The target is the Roadblock/LAMTOR2 domain-containing protein from Nitrosotalea, shown here as a sequence that may be one domain of it.

Target: MNLEKICDEIMKSDGEITLVAVSYRADYSFKEREGIKSLQTKEEIEKSLADASLRWVTRRSHRTLGEPLYAMAKYEKAKRITAPLGRYGIILCAVLPNSDAEKIATKIIKLAKKYSDS

The starting binder is a nanobody, numbered here sequentially along its chain.

Starting design: QVQLVESGGGSVQAGGSLRLSCAASGYTFSNNGMAWFRQAPGKGDERVAVISIAYGFINYADSVKGRFTISQDNAKNTVYLQMNSLKPEDTALYYCASISADGSDDFNYNWGQGTQVTVSS

Here is the predicted structure of the unmutated complex.
């Protein structure tokens, strides 16, 4: 799985995305939008991916709710979108604080489905 | 309930290596993850390494990146920490934890008792 290519495609899908981070198994990649003030260090991004993957296990365990599609957290300076990438991956995006996170999450999920189908 | 038993600690000279083991007994590990923490004199607890069991993603503290490697053996319910290029500042009580999450920002930990690592110059 080409994680750099996935980051590039997600970043291109919406101009309000400021960070894309993707993990699959032990591998990860991230991309920051040029010209935007960085809100997280590389170390913080890596920790966020690990923590998101830990939390996603629990979200998948709620069988009566169906499969979890995305999670969102709203911060003063950003919105964070988390979505699965196939069986063993996580997508984590930061978007501008006034963006339509559900619309962007829908684009992310659609793109992720393209790479998870084999 | 779940007992976590660490082993492999001891004394070693700077530049040396140690391999820590954490074995679970009682029942199956949580599917969320396993971690290694350390407590050094005069410092708070530091999460040294964590592995997401279901996803396989690994994260290390910056202080140990490139020197320490977490791994697991699912068949033995055992998690390892390979520690290379040890420094005196790595001296600490090392302990493992099983992790569970409820979807909030907080994690719940089930702690082992720890194994002492001492690195002399």
């Amino acid at each position: 799985m080409n994680l750099e290519k996935i980051c590039d495609e997600i970043m291109k899908s919406d101009g309000e995305i400021t960070l894309v981070a993707v993990s699959y198994r032990a591998d990860y990649s991230f991309k920051e939008r040029e010209g935007i003030k960085s809100l997280q260090t590389k170390e913080e991004i890596e920790k966020s991916l690990a923590d998101a993957s830990l939390r996603w296990v629990t979200r998948r365990s709620h069988r009566t709710l169906g499969e979890p599609l995305y999670a969102m957290a709203k911060y003063e300076k950003a919105k964070r979108i988390t979505a699965p990438l196939g069986r063993y991956g996580i997508i984590l995006c930061a978007v501008l604080p006034n963006s339509d996170a559900e619309k962007i999450a829908t684009k992310i999920i659609k793109l992720a489905k393209k790479y998870s189908d084999s | 309930q779940v007992q976590l038993v660490e082993s492999g600690g001891g004394s070693v000279q700077a530049g040396g290596s140690l391999r820590l083991s954490c074995a679970a007994s009682g029942y199956t590990f949580s599917n969320n993850g396993m971690a290694w923490f350390r407590q050094a004199p005069g410092k708070g607890d530091e999460r040294v390494a964590v592995i997401s069991i279901a996803y396989g993603f690994i994260n290390y503290a910056d202080s140990v990146k490139g020197r320490f490697t977490i791994s697991q053996d699912n068949a033995k319910n055992t998690v390892y920490l390979q520690m290379n290029s040890l420094k005196p500042e790595d001296t600490a009580l090392y302990y493992c934890a099983s992790i569970s999450a409820d979807g909030s920002d907080d994690f719940n930990y089930n702690w082992g008792q720890g194994t002492q690592v001492t690195v002399s110059s």

Every structure and every ranking below comes from computation; no affinity has been measured, and whether any of these designs binds in reality is unknown.

The first variant carries two mutations in the binder's CDR2, A54T and Y55D. It is predicted to bind much more weakly than the starting design, which remains the current lead. In the lead, binder Y55 lies against a broad patch of the target: S53, W56, V57, Y88, G89 and I90. Binder A54 only grazes V57 and Y88. With both mutations in place, the model no longer settles on a trustworthy placement, so the new contacts cannot be read. A likely contributor is the swap of a large aromatic ring for a small, charged aspartate facing a largely nonpolar patch, though the pair does not show how much A54T adds.

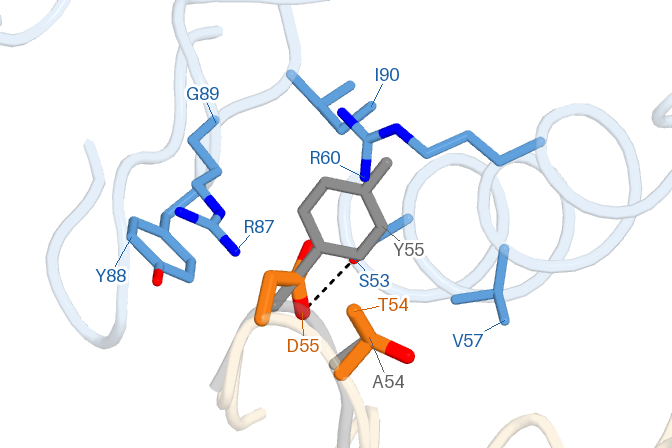
Close-up of Y55D and A54T, with the old side chains in gray, the new ones in orange and target residues S53, V57, R60, R87, Y88, G89 and I90 in blue. The close-ups each come from a single predicted structure, whose polar contacts are dashed; the text follows the consensus of the predictions, so the two can differ.

The next variant combines G33E in CDR1 with D105R in CDR3. Predicted affinity falls sharply, and the current lead is unchanged. Binder D105 makes a salt bridge with target R55, and its backbone also hydrogen-bonds to R55. Binder G33 sits lightly near target L54. No reliable placement emerges for the variant. Arginine at 105 would bring a positive charge towards the positive charge of R55, which probably hurts, but G33E changes at the same time and the two effects cannot be separated.

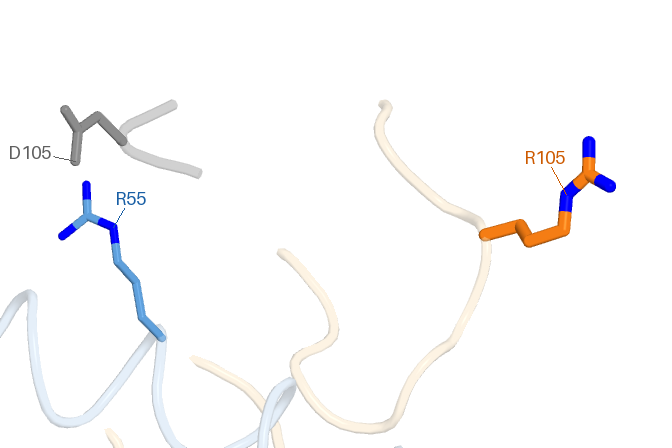
Close-up of D105R, laid onto the earlier design's pose, with target residue R55.

G33N and D106A come together in the following variant. The modelled interface deteriorates badly, so the starting design stays in front. Binder D106, in CDR3, has no lasting contact with the target, and G33 has only its light touch on L54. The variant's own placement is too uncertain to interpret. The contacts therefore do not explain the size of this drop, nor which mutation matters more.

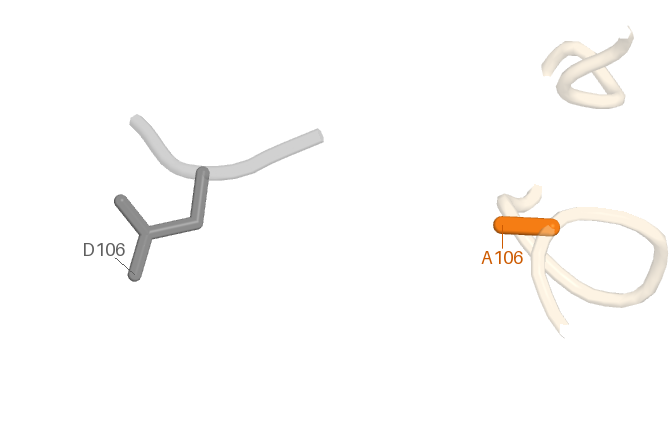
Close-up of D106A, laid onto the earlier design's pose, where no target residue is close enough to be drawn.

Another variant exchanges two aromatic residues of CDR2 for their near relatives: Y55F removes a hydroxyl and F57Y adds one. It is predicted to bind far worse, and the current lead holds. Y55 covers the patch from S53 to I90 described earlier. Binder F57 fits among target S23, A26, Y28, L49 and A50, while its backbone pairs with that of R25. The variant has no dependable pose. One plausible cause is the polar hydroxyl that F57Y brings to mostly nonpolar surroundings, but this pair alone cannot assign the loss to either position.

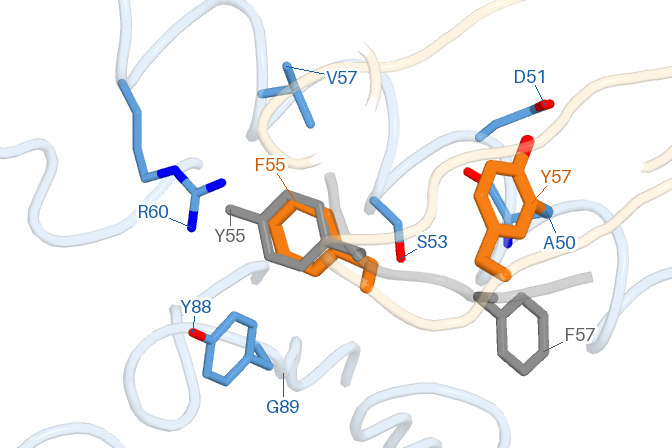
Close-up of Y55F and F57Y, with target residues A50, D51, S53, V57, R60, Y88 and G89.

Two arginines enter CDR2 in the variant with S52R and G56R. Predicted binding is much weaker, and neither mutation is kept. In the lead, binder S52 hydrogen-bonds to target S53, and binder G56 lies loosely beside R25 and A26. The model gives no firm placement for the arginines. G56R would add positive charge close to the target's own R25, so repulsion may contribute; the share due to S52R remains unknown.

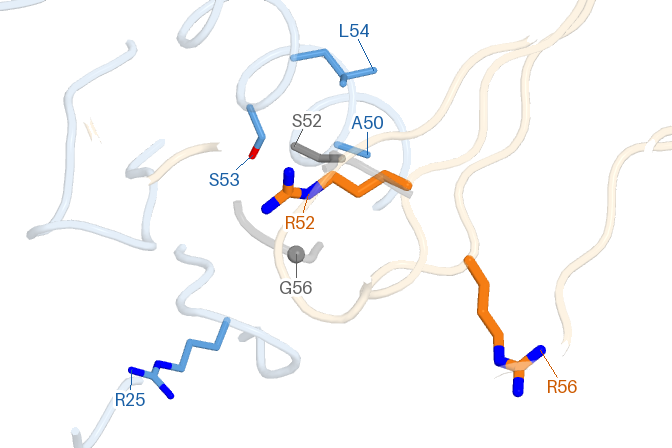
Close-up of S52R and G56R, with target residues R25, A50, S53 and L54.

A single mutation in CDR3, S104G, comes next. The variant is predicted to bind far more weakly, leaving the current lead in place. Binder S104 reaches target R55 through a backbone hydrogen bond, not through its side chain. Glycine also has a backbone that could hydrogen-bond, so losing the serine side chain does not obviously account for the fall. With no confident arrangement for the variant, the cause stays open.

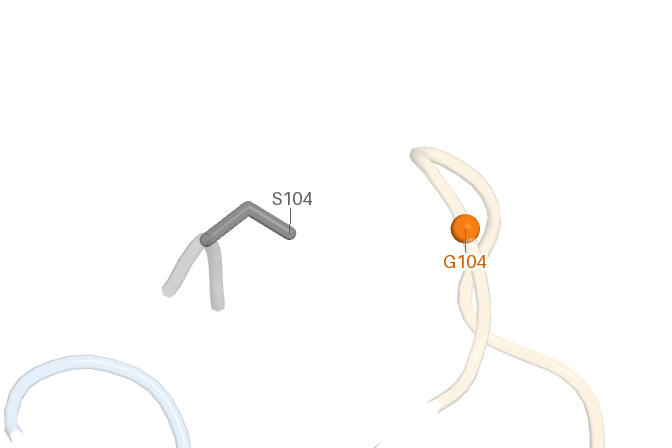
Close-up of S104G, laid onto the earlier design's pose, where no target residue is close enough to be drawn.

N32Y and G33A alter neighbouring residues in CDR1. Together they cause a large drop in predicted affinity, and the lead does not change. Binder N32 is a busy residue: its side chain hydrogen-bonds to the backbone of target L54, it also hydrogen-bonds to T58, and it rests against V57. The variant's interface cannot be modelled with confidence. Replacing a compact amide with a bulky ring probably disturbs this polar anchoring, although G33A could also play a part.

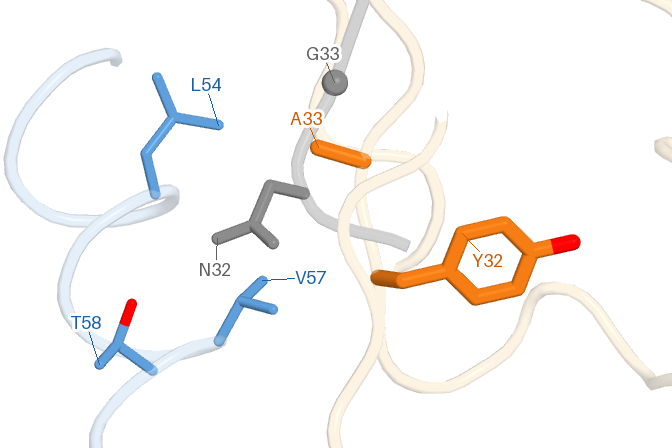
Close-up of N32Y and G33A, with target residues L54, V57 and T58.

The next variant makes one CDR2 mutation, S52V. It is predicted to bind much more tightly than the starting design and becomes the current lead. The serine's hydrogen bond to target S53 disappears, and the valine instead lies against S53 and L54. Elsewhere, the backbone of binder D62 gains a hydrogen bond to target E43, though D62 now also sits near the like charge of E46, and Y55 loses its contacts with W56 and G89. The improvement is probably helped by a nonpolar side chain meeting nonpolar L54, which appears to outweigh the lost hydrogen bond.

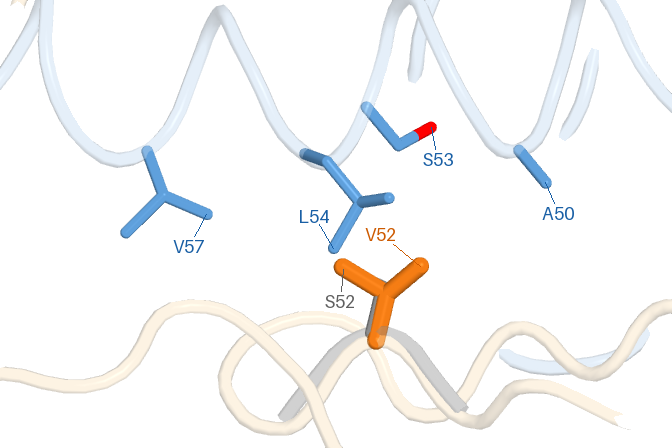
Close-up of S52V, with target residues A50, S53, L54 and V57.

Starting now from the design with V52, a variant tests V52D. The modelled interface deteriorates severely, and V52 is retained. Aspartate is similar in size to valine but carries a negative charge, and the model finds no convincing placement for it. The valine's contacts with target S53 and L54 suggest why: a charged group is a poor partner for the leucine.

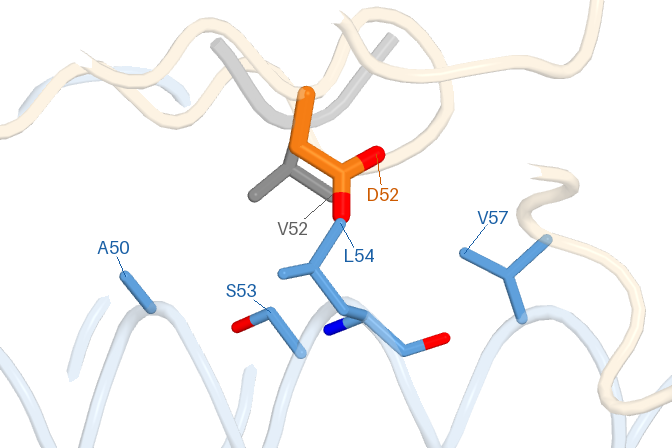
Close-up of V52D, laid onto the earlier design's pose, with target residues A50, S53, L54 and V57.

G33L then places a large nonpolar side chain in CDR1. Predicted affinity drops a long way, so the current lead keeps its glycine. Binder G33 has only a slight contact with target L54, and leucine might seem able to enlarge it. Instead, the variant yields no dependable pose. Added bulk may not fit here, but that is an inference from size, not something the contacts show.

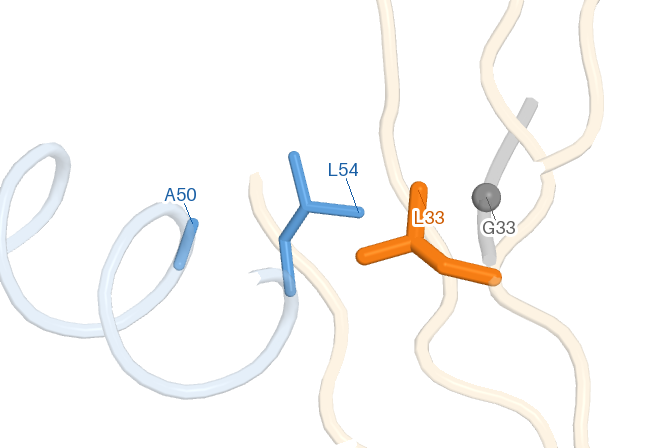
Close-up of G33L, with target residues A50 and L54.

A further variant joins G56E in CDR2 to S104G in CDR3. It is predicted to bind better than the V52 design, and both mutations are carried forward in the new current lead. Binder E56 forms a salt bridge with target R25, touches Y88, and pairs backbone to backbone with A26. Y55 recovers its contacts with W56 and G89 and gains a hydrogen bond to R60, while F57 gives up A26. At position 104, the serine had only a faint contact with R55 in this lead, and the glycine has no lasting one. The opposite charges of E56 and R25 plausibly help, but the two mutations arrive together, so the gain cannot be credited to either alone. S104G had looked very poor by itself in the starting design, and the contacts do not settle why it is acceptable in this company.

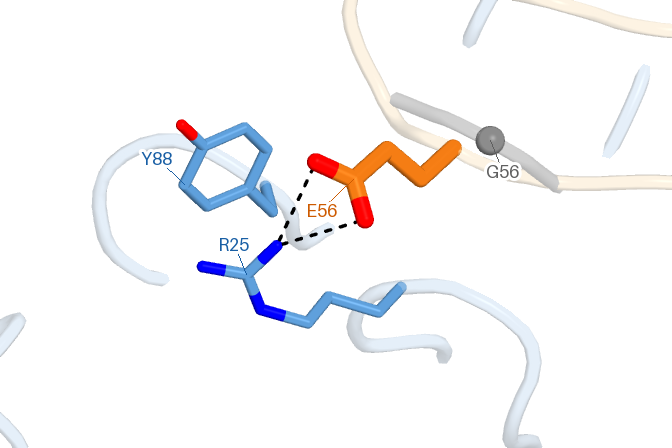
Close-up of G56E, with target residues R25 and Y88.

With E56 and G104 in place, the next variant changes the central tyrosine through Y55R. It is predicted to bind far more weakly, and Y55 stays. This time the pose can be read. Binder R55 still touches target S53, W56 and V57 and hydrogen-bonds to the backbone of R87 and G89. It loses the tyrosine's packing against Y88, G89 and I90, and its charge now sits close to that of target R60. D62 gains a salt bridge with K42, but N32 loses its contacts with L54 and V57 and its hydrogen bond to the L54 backbone. The fall probably reflects the lost aromatic surface together with repulsion from R60, which the new hydrogen bonds do not offset.

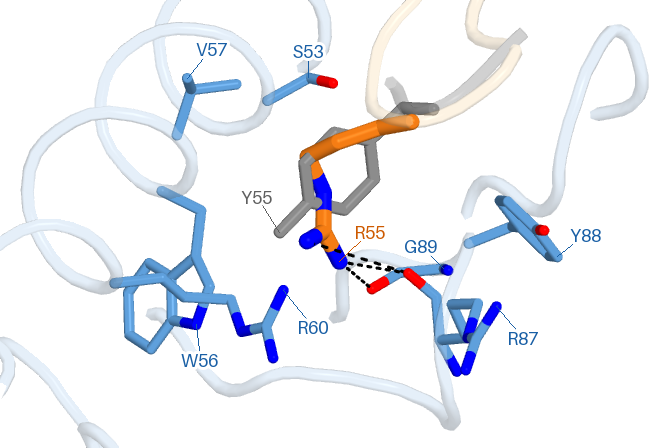
Close-up of Y55R, with target residues S53, W56, V57, R60, R87, Y88 and G89.

N32H and Y55F are tried together on the same lead. The variant is predicted to bind worse, a plain loss though not among the most severe, and neither mutation is adopted. Binder H32 keeps only a faint touch on target L54, giving up the asparagine's hydrogen bonds to the L54 backbone and to T58. F55 retains every packing contact of the tyrosine but loses the hydrogen bond to R60, because phenylalanine has no hydroxyl. Lost polar contacts at both positions fit the result, without showing which costs more.

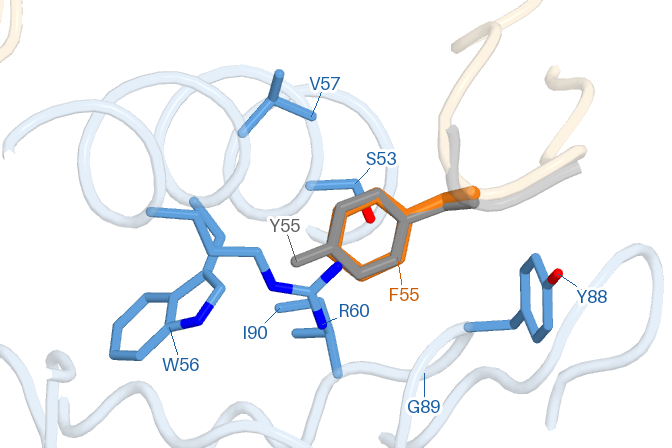
Close-up of Y55F, with target residues S53, W56, V57, R60, Y88, G89 and I90.

F57Y now appears without a companion. Predicted binding is much weaker, and phenylalanine remains in the current lead. Binder Y57 still rests on target S23, L49 and A50, but contact with Y28 is gone. The rest of the interface shows no notable change. Since the ring itself is preserved, the added polar hydroxyl is the likeliest source of trouble in this mostly nonpolar setting.

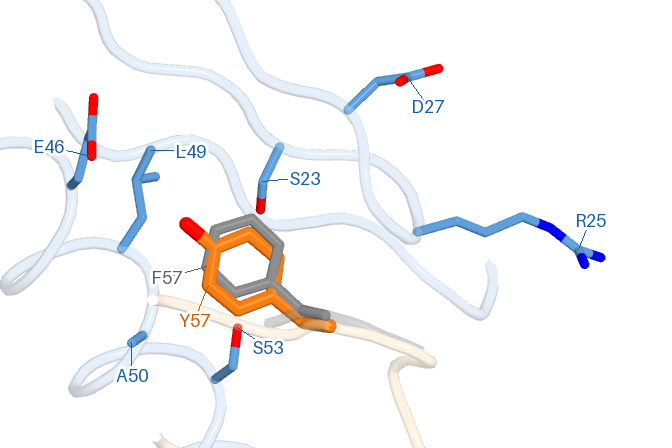
Close-up of F57Y, with target residues S23, R25, D27, E46, L49, A50 and S53.

The pair F57M and N59L puts flexible or branched nonpolar side chains into CDR2. The variant is predicted to bind far worse than the current lead, which is kept. Binder M57 holds L49 and A50 and picks up S53, but leaves S23 and Y28. L59 keeps the asparagine's contact with A50 and adds Y28 and E46. Further away, N32 loses L54, and binder R47 moves off target K47. Methionine lacks the flat aromatic face of phenylalanine, which may matter, yet N59L prevents a clean verdict on position 57.

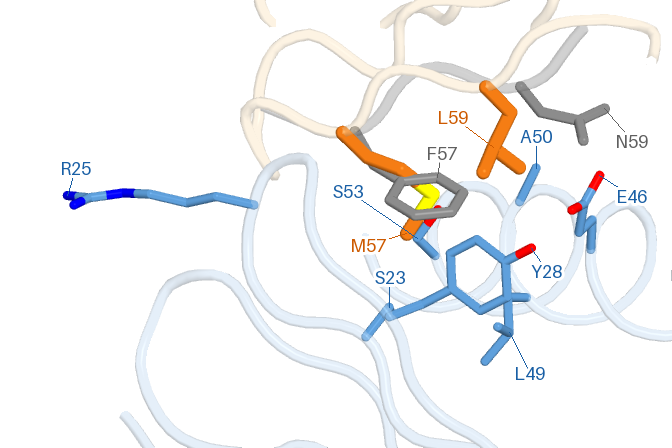
Close-up of F57M and N59L, with target residues S23, R25, Y28, E46, L49, A50 and S53.

E56P tests the glutamate on its own. Predicted affinity falls heavily, and E56 survives in the lead. Binder P56 preserves the backbone pairing with target A26 but loses the salt bridge with R25 and the contact with Y88. The neighbouring Y55 also lets go of W56, V57 and its hydrogen bond to R60. Losing the negative charge opposite R25 probably hurts, and proline's rigidity may add to the disturbance next door.

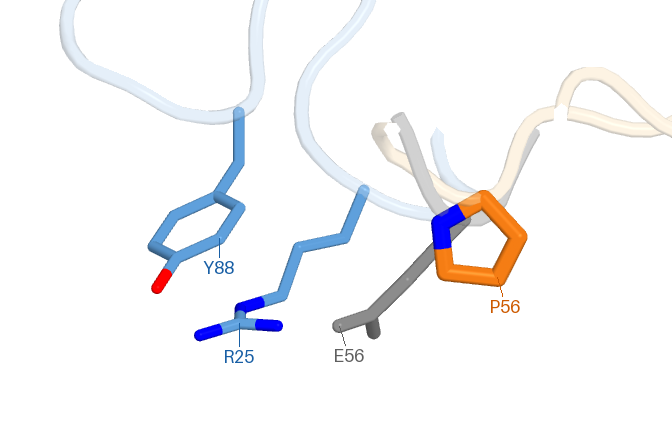
Close-up of E56P, with target residues R25 and Y88.

The last variant is F57I. It is predicted to bind much more weakly, so F57 stays once more. Binder I57 keeps target S23 and A50 and gains R25, but loses Y28 and L49. The effects spread: N32 no longer touches L54, Y55 drops its hydrogen bond to R60, and E56 loses its backbone pairing with A26. Isoleucine is nonpolar but has no ring, so greasiness alone does not appear to be enough at this position.

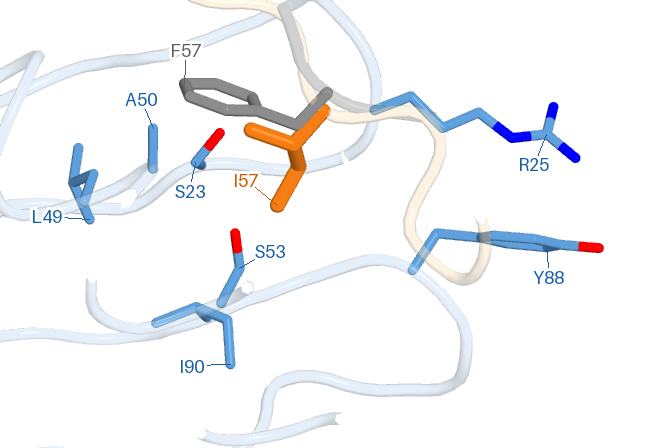
Close-up of F57I, with target residues S23, R25, L49, A50, S53, Y88 and I90.

The overall best is therefore the design carrying S52V, G56E and S104G. It is predicted to bind far more tightly than the starting nanobody, and its modelled interface is a confident one.

Final design: QVQLVESGGGSVQAGGSLRLSCAASGYTFSNNGMAWFRQAPGKGDERVAVIVIAYEFINYADSVKGRFTISQDNAKNTVYLQMNSLKPEDTALYYCASISADGGDDFNYNWGQGTQVTVSS

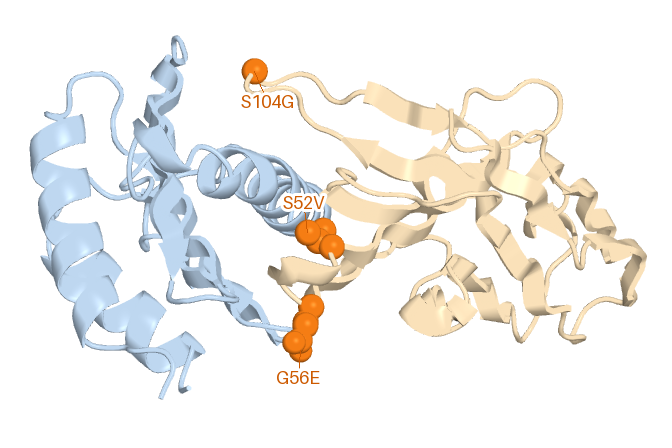
The whole final complex, with the target in pale blue, the binder in pale orange and the side chains that differ from the start as orange spheres.

What this target wants, according to the predictions, is a CDR2 that matches its mixture of nonpolar surface and positive charge. Position 57 favors phenylalanine: tyrosine and isoleucine each fail alone, and methionine fails alongside N59L, which together suggest a need for a ring without a polar group. Position 55 favors tyrosine, whose ring covers the patch from S53 to I90 and whose hydrogen bond reaches R60 in the final design. Arginine there is clearly disfavored; aspartate and phenylalanine appear only in losing pairs, so their individual costs are less certain.

Position 52 favors a small nonpolar side chain beside L54. Valine beats serine, and aspartate is strongly disfavored; arginine also fares badly, but only together with G56R. At position 56, a negative charge facing R25 looks useful. Losing it to proline is costly, while arginine, tried only with S52R, points the same way.

In CDR1, the predictions favor keeping N32 for its hydrogen bonds to T58 and the L54 backbone, although both replacements were tested with other mutations. G33 is best left alone: leucine fails by itself, and glutamate, asparagine and alanine all sit in losing pairs. In CDR3, D105 suits R55 through opposite charge, with the caution that its one replacement was also paired. Position 104 depends on context, since glycine is poor in the starting design but accepted beside V52 and E56. Above all, the predictions advise against placing positive charge near R25, R55 or R60, and against putting polar or charged groups where the target offers a nonpolar surface.